Q: What surface does this nanobody cover on its target, a bacterial AraC family ligand binding domain-containing protein?

The target: MAYAANKKSKYVYTIEDIPLVPLTETSSTRFVAADGALLSFIQNPPGAVFPMHSHDAVQILIILEGSEEHVCGDEKFTMTAGDVCIHPSGMVHGGTTTTGFKGIDVFIPPREDYLELMAKHGLPTKPNE

The starting nanobody: QVQLQESGGGLVQAGGSLRLSCAASGSTSGILLMGWYRQAPGKEREFVAGIADGVITGYADSVKGRFTISRDNAKNTVYLQMNSLKPEDTAVYYCAVYRVTPSVPRGVPGDSNLYWGQGTQVTVSS

The predicted pose of the binder on its target:
Amino acid sequence: MAYAANKKSKYVYTIEDIPLVPLTETSSTRFVAADGALLSFIQNPPGAVFPMHSHDAVQILIILEGSEEHVCGDEKFTMTAGDVCIHPSGMVHGGTTTTGFKGIDVFIPPREDYLELMAKHGLPTKPNE
Amino acid sequence: QVQLQESGGGLVQAGGSLRLSCAASGSTSGILLMGWYRQAPGKEREFVAGIADGVITGYADSVKGRFTISRDNAKNTVYLQMNSLKPEDTAVYYCAVYRVTPSVPRGVPGDSNLYWGQGTQVTVSS
């Protein structure tokens, strides 16, 4: 409610004003639903973990700050600022961070479980509303 | 299975130092992070420090500048050097590893790939 009332424009999202939503005991995110995609602006503290999992949505992970030890399929690697990882549909992935990190996940199409979570937190599940 | 053996806890005066050790043995493949968490009475377990890729370190804000994590790859052992200790550092300190397991199918709250040692008590007196 208050977030929507303070927007510069219905087309413009200021990340810092988007409500934080817990994803796991150690990670949180900020969601923006776009038509055909879901953006998740990740803010993970040092020691955050993301268990190995999979989903049908293609996931594009962009690291903006810090680092993450990441696993995609059978490969392990360190991601740092400026790195992009593309998880194909159904690809098992997970990770952990010692430094903490900020990043962006893009899900194509939107994950239905995340849309349901957004609705439970009173967040718009359609863009520009 | 991975086995974790902590040592080095004890009683120390405020302002003092301690060095914790944790040796990993057994199934050590797939370890992405080794580190330390702590749990004070009546509080949730919290991250203290971790080391990844043998060189990438991270710290909780409450310990930055006072604690240093390091790893001896030859001994498969991580160390936590704790300097300028405060009474609020009093807790059970747990060695932990993040290890990839093939059996974790979804990222839901409460799921983790963390494996824990038995813990070692650190008590900081004033």
């Amino acid at each position: 409610m208050a977030y929507a009332a303070n927007k510069k424009s219905k087309y413009v999202y200021t990340i810092e004003d988007i409500p934080l939503v817990p994803l796991t005991e150690t990670s949180s995110t900020r969601f923006v639903a776009a038509d055909g995609a879901l953006l998740s602006f990740i803010q993970n503290p040092p020691g955050a973990v993301f268990p190995m999992h999979s989903h049908d949505a293609v996931q594009i992970l962009i690291i903006l700050e810090g680092s993450e030890e990441h696993v995609c399929g059978d490969e392990k690697f360190t991601m740092t600022a400026g790195d992009v990882c593309i998880h194909p549909s159904g690809m098992v992935h997970g990770g952990t961070t010692t430094t903490g990190f900020k990043g962006i996940d893009v899900f194509i199409p939107p994950r239905e479980d995340y849309l349901e979570l957004m609705a439970k937190h009173g967040l718009p599940t359609k863009p520009n509303e | 299975q991975v086995q974790l053996q902590e040592s080095g806890g004890g009683l120390v005066q405020a302002g003092g130092s301690l060095r914790l050790s944790c040796a990993a043995s057994g199934s050590t493949s797939g370890i992405l992070l080794m580190g330390w968490y702590r749990q004070a009475p009546g509080k949730e377990r919290e991250f203290v420090a971790g080391i990844a890729d043998g060189v990438i370190t991270g710290y909780a804000d409450s310990v930055k500048g006072r604690f240093t994590i390091s790893r001896d790859n030859a001994k498969n052992t991580v160390y936590l050097q704790m300097n300028s200790l405060k009474p609020e550092d009093t807790a059970v300190y747990y060695c932990a590893v993040y290890r990839v397991t093939p059996s974790v199918p979804r990222g839901v709250p409460g799921d983790s790939n963390l494996y824990w040692g038995q813990g070692t008590q650190v008590t900081v007196s004033s």

A: It covers several strands and adjoining loops, including target Pro46 to Met52, Glu69, Lys76 and Gly95 to Thr98. All three binding loops (CDRs) and part of the framework touch this patch. Numbering is sequential along each chain, not by an antibody scheme. Nothing here is assayed; a model predicts every structure and every effect on binding. Each round alters the best binder so far, called the parent sequence.

Q: How should leucine 32 to phenylalanine rank against the parent sequence?

A: Far below it in predicted binding. Leu32, in CDR1, rests against target Glu69 and Lys76, whose side chains offer carbon surface beneath their charged tips. With phenylalanine, the model cannot place the binder reliably. A rigid ring may fit that surface poorly.

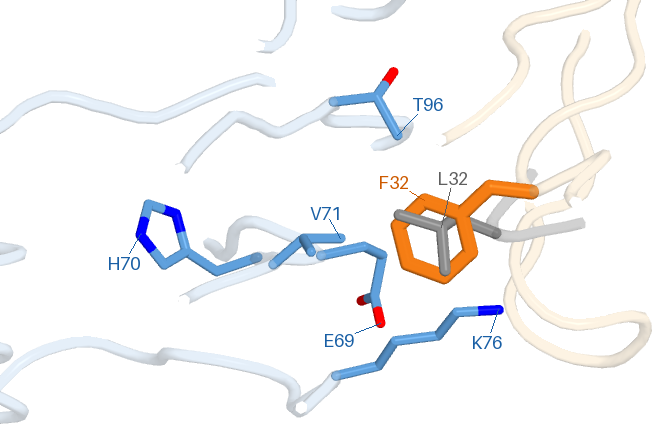
Leucine 32 to phenylalanine, with the old side chain gray, the new one orange and target residues, including Glu69 and Lys76, blue. Dashes in these pictures mark polar contacts in a single prediction; some don't hold up in repeat predictions, and the text doesn't count them.

Q: Does binding rise with serine 112 to lysine plus asparagine 113 to tryptophan?

A: No, it is predicted to fall. In CDR3, Ser112 grazes target Val49 and Pro51, and Asn113 grazes target Pro51 and Met52. The variant has no dependable pose. The larger side chains may crowd this edge, but neither can be blamed alone.

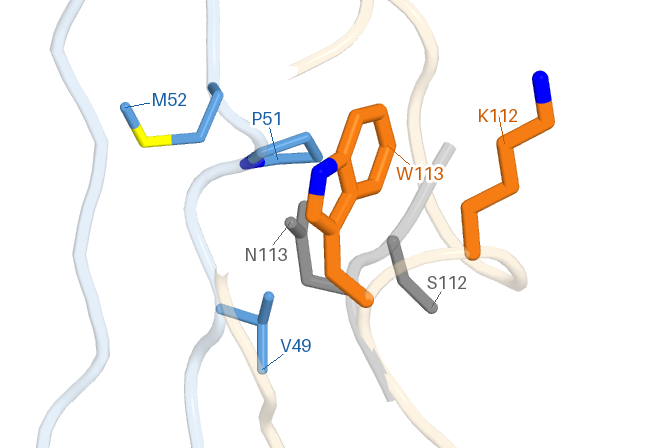
Serine 112 to lysine and asparagine 113 to tryptophan, near target Val49, Pro51 and Met52.

Q: Does tyrosine 59 to tryptophan, with leucine 114 to tyrosine, reduce affinity?

A: Yes, modelled affinity drops sharply. Tyr59 of CDR2 brushes target Pro46 and Thr98, while Leu114 of CDR3 makes a hydrophobic contact with target Val49. Both replacements add bulk, but the variant's placement is too uncertain to show which matters.

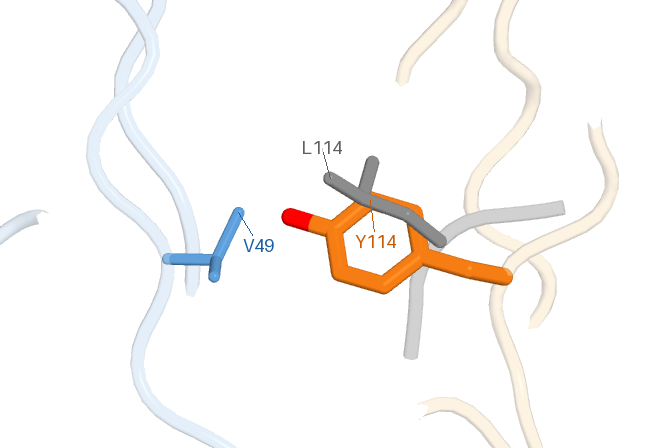
Leucine 114 to tyrosine, laid onto the parent's pose beside target Val49.

Q: Is alanine 52 to leucine harmful or helpful to the complex?

A: Harmful, the model predicts. Ala52 in CDR2 sets its methyl group against target Glu69. Leucine reaches farther and may be awkward to accommodate, though no trustworthy pose emerges to confirm that.

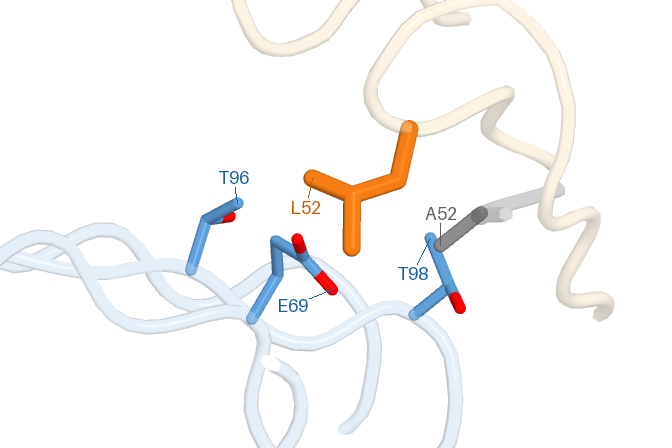
Alanine 52 to leucine, with target Glu69, Thr96 and Thr98.

Q: Where does glycine 58 to asparagine rank?

A: Far below the parent sequence in computed binding. Gly58 in CDR2 lightly touches target Thr98 and Thr99, and asparagine leaves the binding arrangement unresolved. Glycine has no side chain, so its light contact may conceal a close approach with little spare room.

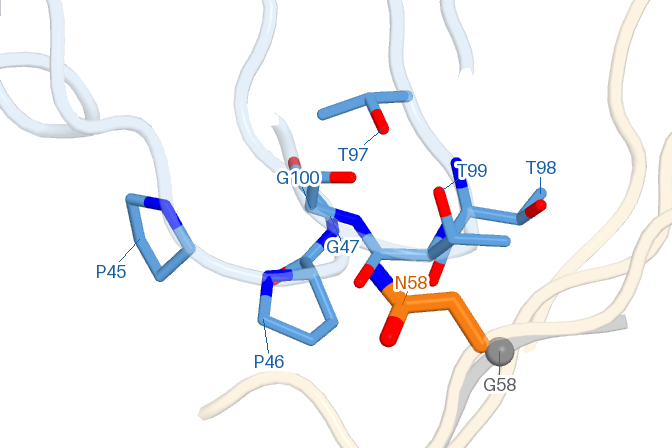
Glycine 58 to asparagine, overlaid on the parent's pose near target Pro46, Thr98 and Thr99.

Q: Does binding increase after alanine 52 to isoleucine and valine 104 to leucine?

A: No, predicted binding stays about level, though the pose shifts. Binder Ile52 keeps target Glu69 and adds Thr96, Thr97 and Thr98, while position 104 in CDR3 trades packing against target Met52 for a faint touch on Val92.

Elsewhere, binder Leu32 gains target Thr96, and binder Asp53 forms a salt bridge with target Lys76 but nears the like-charged Glu69. Binder Leu33 loses target Thr96 and Thr98, and binder Ile56 loses its backbone hydrogen bond to Thr98. Gains and losses plausibly cancel, and the parent sequence stays.

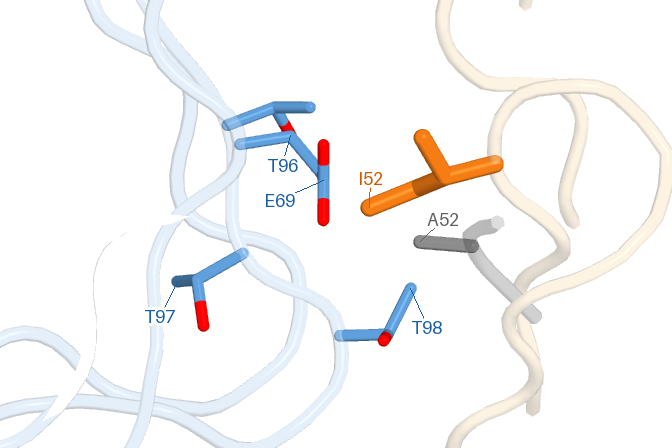
Alanine 52 to isoleucine, with target Glu69 and Thr96 to Thr98.

Q: Does glycine 50 to phenylalanine weaken affinity?

A: Yes, a large loss is expected. Gly50 in CDR2 just reaches target Thr98. The variant cannot be positioned with confidence, perhaps because the ring needs space that the target occupies.

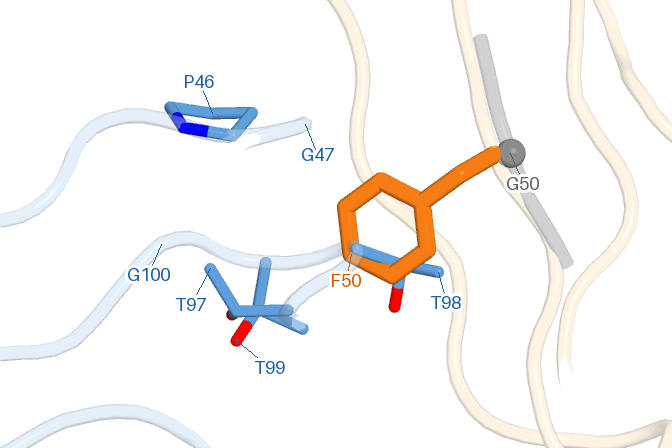
Glycine 50 to phenylalanine, laid onto the parent's pose near target Pro46, Gly47 and Thr98.

Q: Does glycine 50 to glutamine help or harm?

A: It does severe harm in the prediction. The light touch on target Thr98 again gives way to an uncertain pose. Since a flexible polar side chain fares like an aromatic one, size is a likelier cause than polarity.

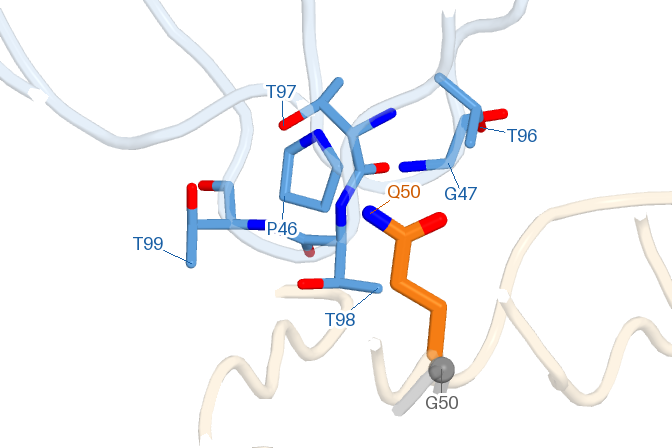
Glycine 50 to glutamine, overlaid on the parent's pose near target Gly47 and Thr96 to Thr99.

Q: How does leucine 32 to glycine, with aspartate 53 to phenylalanine, compare with the parent sequence?

A: It ranks far lower in predicted binding. Glycine removes the side chain that lies against target Glu69 and Lys76, while Asp53 in CDR2 has no stable contact to lose. Lost packing or the added ring could be responsible, and there is no reliable pose to decide.

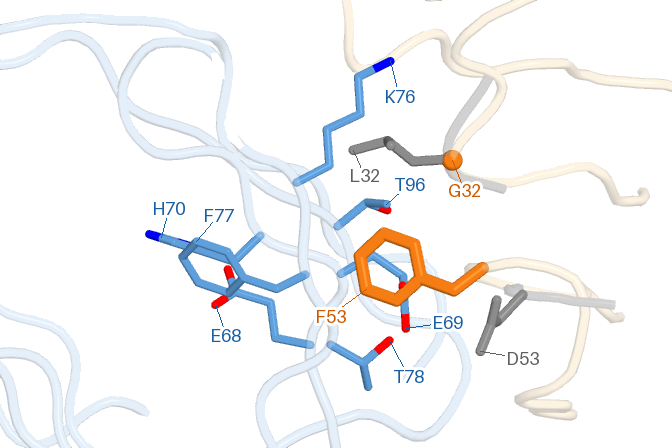
Leucine 32 to glycine and aspartate 53 to phenylalanine, laid onto the parent's pose near target Glu69, Lys76 and Thr78.

Q: Does binding rise with leucine 32 to tyrosine and glycine 58 to serine?

A: No, computed binding falls steeply. The replacements enlarge one residue facing target Glu69 and Lys76 and another facing target Thr98 and Thr99, and no convincing complex results. Both positions suffer from enlargement in earlier rounds, so either could contribute.

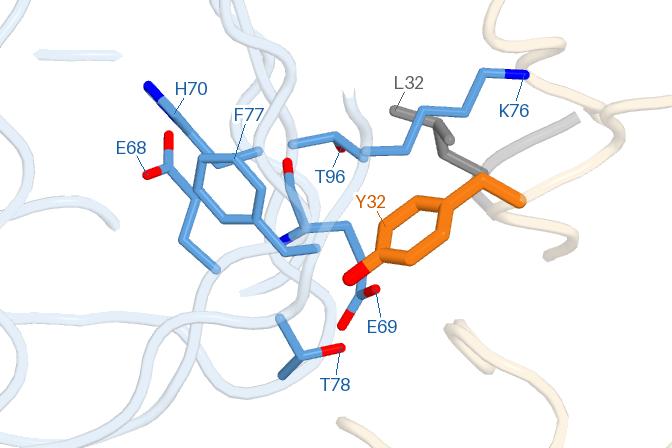
Leucine 32 to tyrosine, overlaid on the parent's pose near target Glu69, Lys76 and Thr96.

Q: Does glycine 58 to isoleucine lower affinity?

A: Yes, predicted affinity is much lower. A branched hydrophobic group may not fit where glycine skims target Thr98 and Thr99, although the new contacts cannot be established.

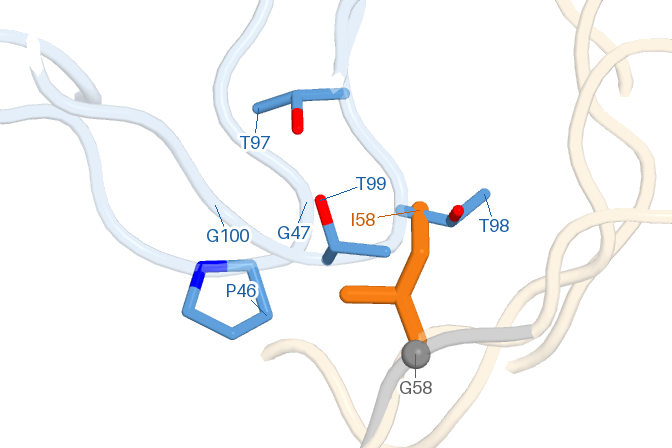
Glycine 58 to isoleucine, laid onto the parent's pose near target Thr97 to Gly100.

Q: Is glycine 58 to aspartate helpful or harmful?

A: Very harmful, according to the model. The target's Thr98 and Thr99 offer hydroxyl groups that a carboxylate could in principle bond with, yet the binder finds no settled position. There may be no room to form such bonds.

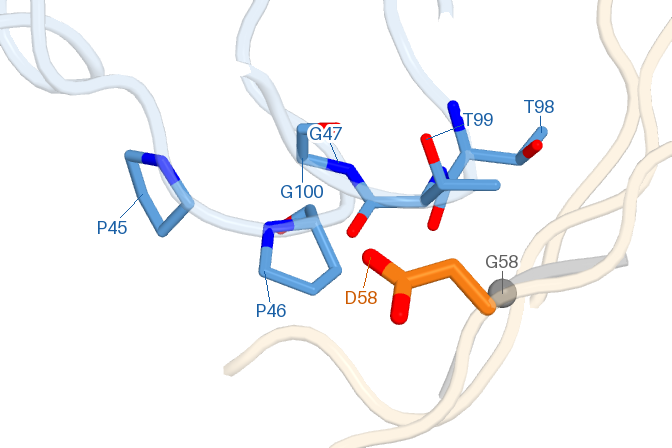
Glycine 58 to aspartate, overlaid on the parent's pose near target Pro46, Thr98 and Thr99.

Q: How should glycine 58 to lysine be ranked?

A: Far below the parent sequence in modelled binding, again without a clear pose. Neutral polar, hydrophobic, acidic and basic replacements all fare badly. This suggests that the approach to target Thr98 and Thr99 depends on glycine's smallness or backbone freedom.

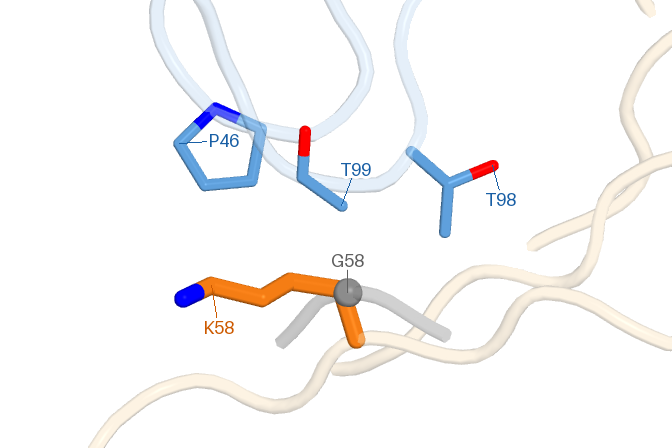
Glycine 58 to lysine, with target Pro46, Thr98 and Thr99.

Q: Does binding go up after asparagine 113 to threonine?

A: Yes, predicted binding rises greatly, and this becomes the parent sequence. Binder Asn113 grazes target Pro51 and Met52, whereas Thr113 makes no lasting contact. The pose shifts: binder Leu32 gains target Gly95 and Thr96, binder Ser103 meets target Val92, and binder Tyr98 loses its packing and hydrogen bond with target Gly95. Threonine may reshape CDR3, but the contacts alone do not explain so large a gain.

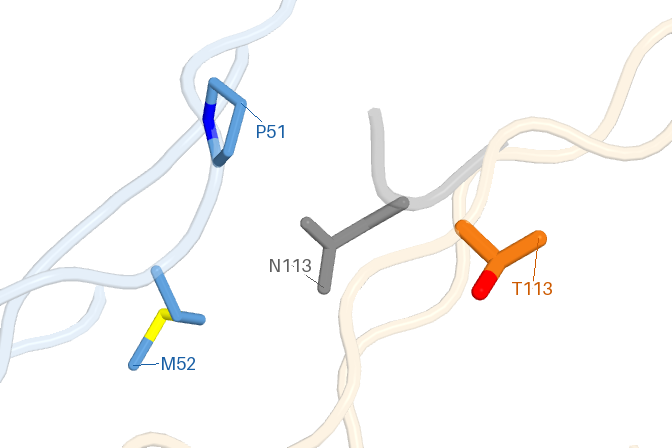
Asparagine 113 to threonine, with target Pro51 and Met52.

Q: Does leucine 114 to threonine reduce affinity?

A: Yes, affinity is expected to decrease. In the new parent sequence, Leu114 no longer touches the target consistently, and neither does its replacement. Direct contacts therefore give no explanation; leucine may help support the shape of CDR3.

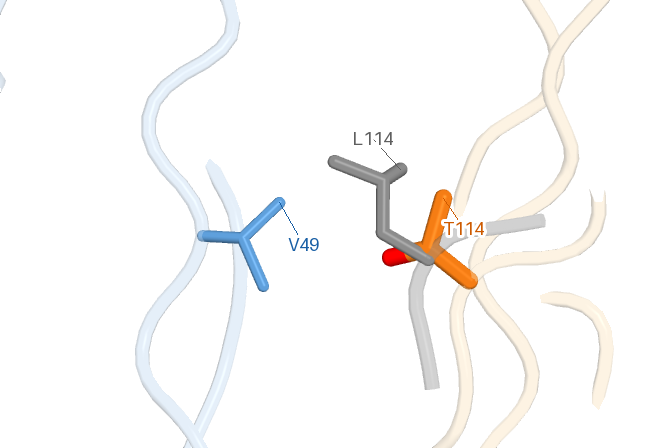
Leucine 114 to threonine, with target Val49.

Q: Is leucine 33 to arginine, with proline 109 to tyrosine, harmful or helpful?

A: Helpful in the prediction, and both join Thr113 in the parent sequence. In CDR1, Arg33 retains leucine's packing against target Thr96 and Thr98 and adds Gly47. It also hydrogen bonds to target Thr96 and the backbone of Gly47 and Thr97, a natural use of arginine's long reach and multiple donors.

In CDR3, Pro109 lies against target Met52, His53 and Val92. Binder Tyr109 instead spreads over target Val71, Asp74, Glu75 and Lys76, with a hydrogen bond between its backbone and that of target Gly73.

Binder Asp53 gains a hydrogen bond to target Thr78, and binder Tyr98 regains packing on target Gly95. Binder Ile56 loses its bond to target Thr98, while binder Ser103 and Ser112 leave target Val92 and Met52, respectively. Neither replacement can take the credit alone.

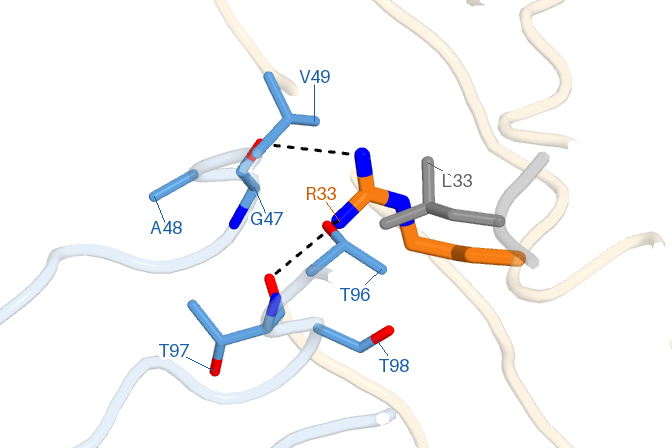
Leucine 33 to arginine, with target Gly47 and Thr96 to Thr98.

Q: Where does tyrosine 59 to phenylalanine, with tyrosine 109 to valine, rank?

A: Far below the parent sequence in predicted binding. Binder Tyr59, only lightly touching target Pro46 and Thr98, loses its hydroxyl, and position 109 loses its broad ring beside target Val71 and Asp74 to Lys76. The lost ring is a plausible cause, but the replacements come together and yield no dependable pose.

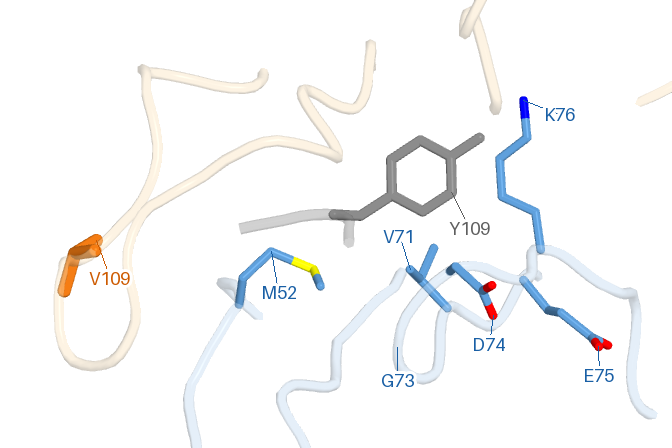
Tyrosine 109 to valine, laid onto the parent's pose near target Val71 and Gly73 to Lys76.

Q: Does binding rise after leucine 32 to isoleucine and aspartate 53 to asparagine?

A: No, computed binding falls. Binder Leu32 contacts target Val71, Lys76, Gly95 and Thr96, whereas Ile32 meets only Glu69 and Lys76. Binder Asn53 preserves the hydrogen bond to target Thr78. Binder Leu114 regains target Val49, but binder Arg33 loses its bond to target Gly47 and its packing on Gly47 and Thr98. Altered branching or the lost charge may disturb this network.

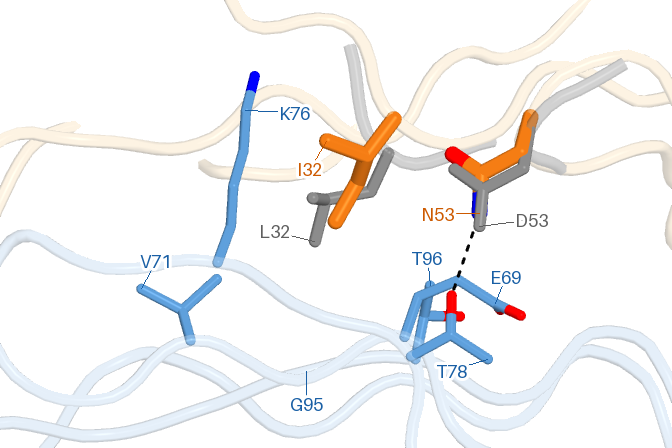
Leucine 32 to isoleucine and aspartate 53 to asparagine, with target Glu69, Val71, Lys76, Thr78 and Thr96.

Q: Which design is best overall?

A: The one carrying asparagine 113 to threonine, leucine 33 to arginine and proline 109 to tyrosine. It is predicted to bind far better than the start, with moderate confidence in its interface.

Its sequence: QVQLQESGGGLVQAGGSLRLSCAASGSTSGILRMGWYRQAPGKEREFVAGIADGVITGYADSVKGRFTISRDNAKNTVYLQMNSLKPEDTAVYYCAVYRVTPSVPRGVYGDSTLYWGQGTQVTVSS

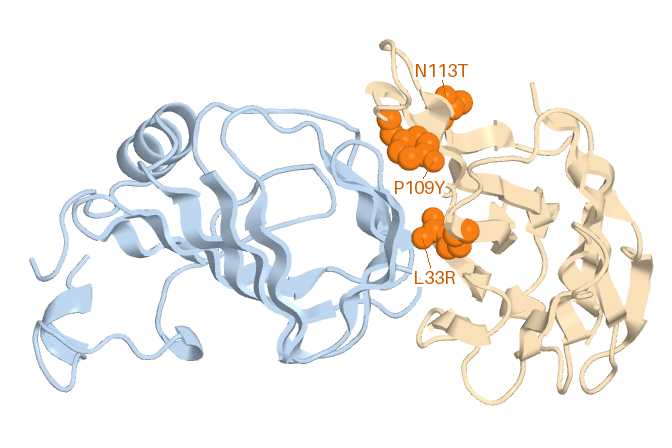
The final complex, with the target pale blue, the binder pale orange and side chains that differ from the start as orange spheres.

Q: What does this target want from a binder?

A: The predictions favor close packing combined with hydrogen bonds to the target's backbone. On the binder, that means leucine at 32 against target Val71, Lys76, Gly95 and Thr96. It also means, favored as a pair, a long donor such as arginine at 33 reaching target Gly47 and Thr97, and a broad tyrosine at 109 beside target Gly73 to Lys76. Threonine is preferred at binder position 113, apparently indirectly, and leucine over threonine at 114.

Binder aromatics also carry the modelled interface, though no round varies them: Tyr37 bonds to target Gly47, Phe47 covers target Pro46 and Gly47, and Tyr98 lies on target Val49, Gly95 and Thr96 while bonding to the backbone of Phe50. Binder Asp53 supplies a polar partner for target Thr78.

The predictions disfavor aromatic rings at binder position 32, leucine at 52 and, most consistently, added side chains at 50 and 58, where glycine seems to let the nanobody sit close to the target's threonine-rich surface.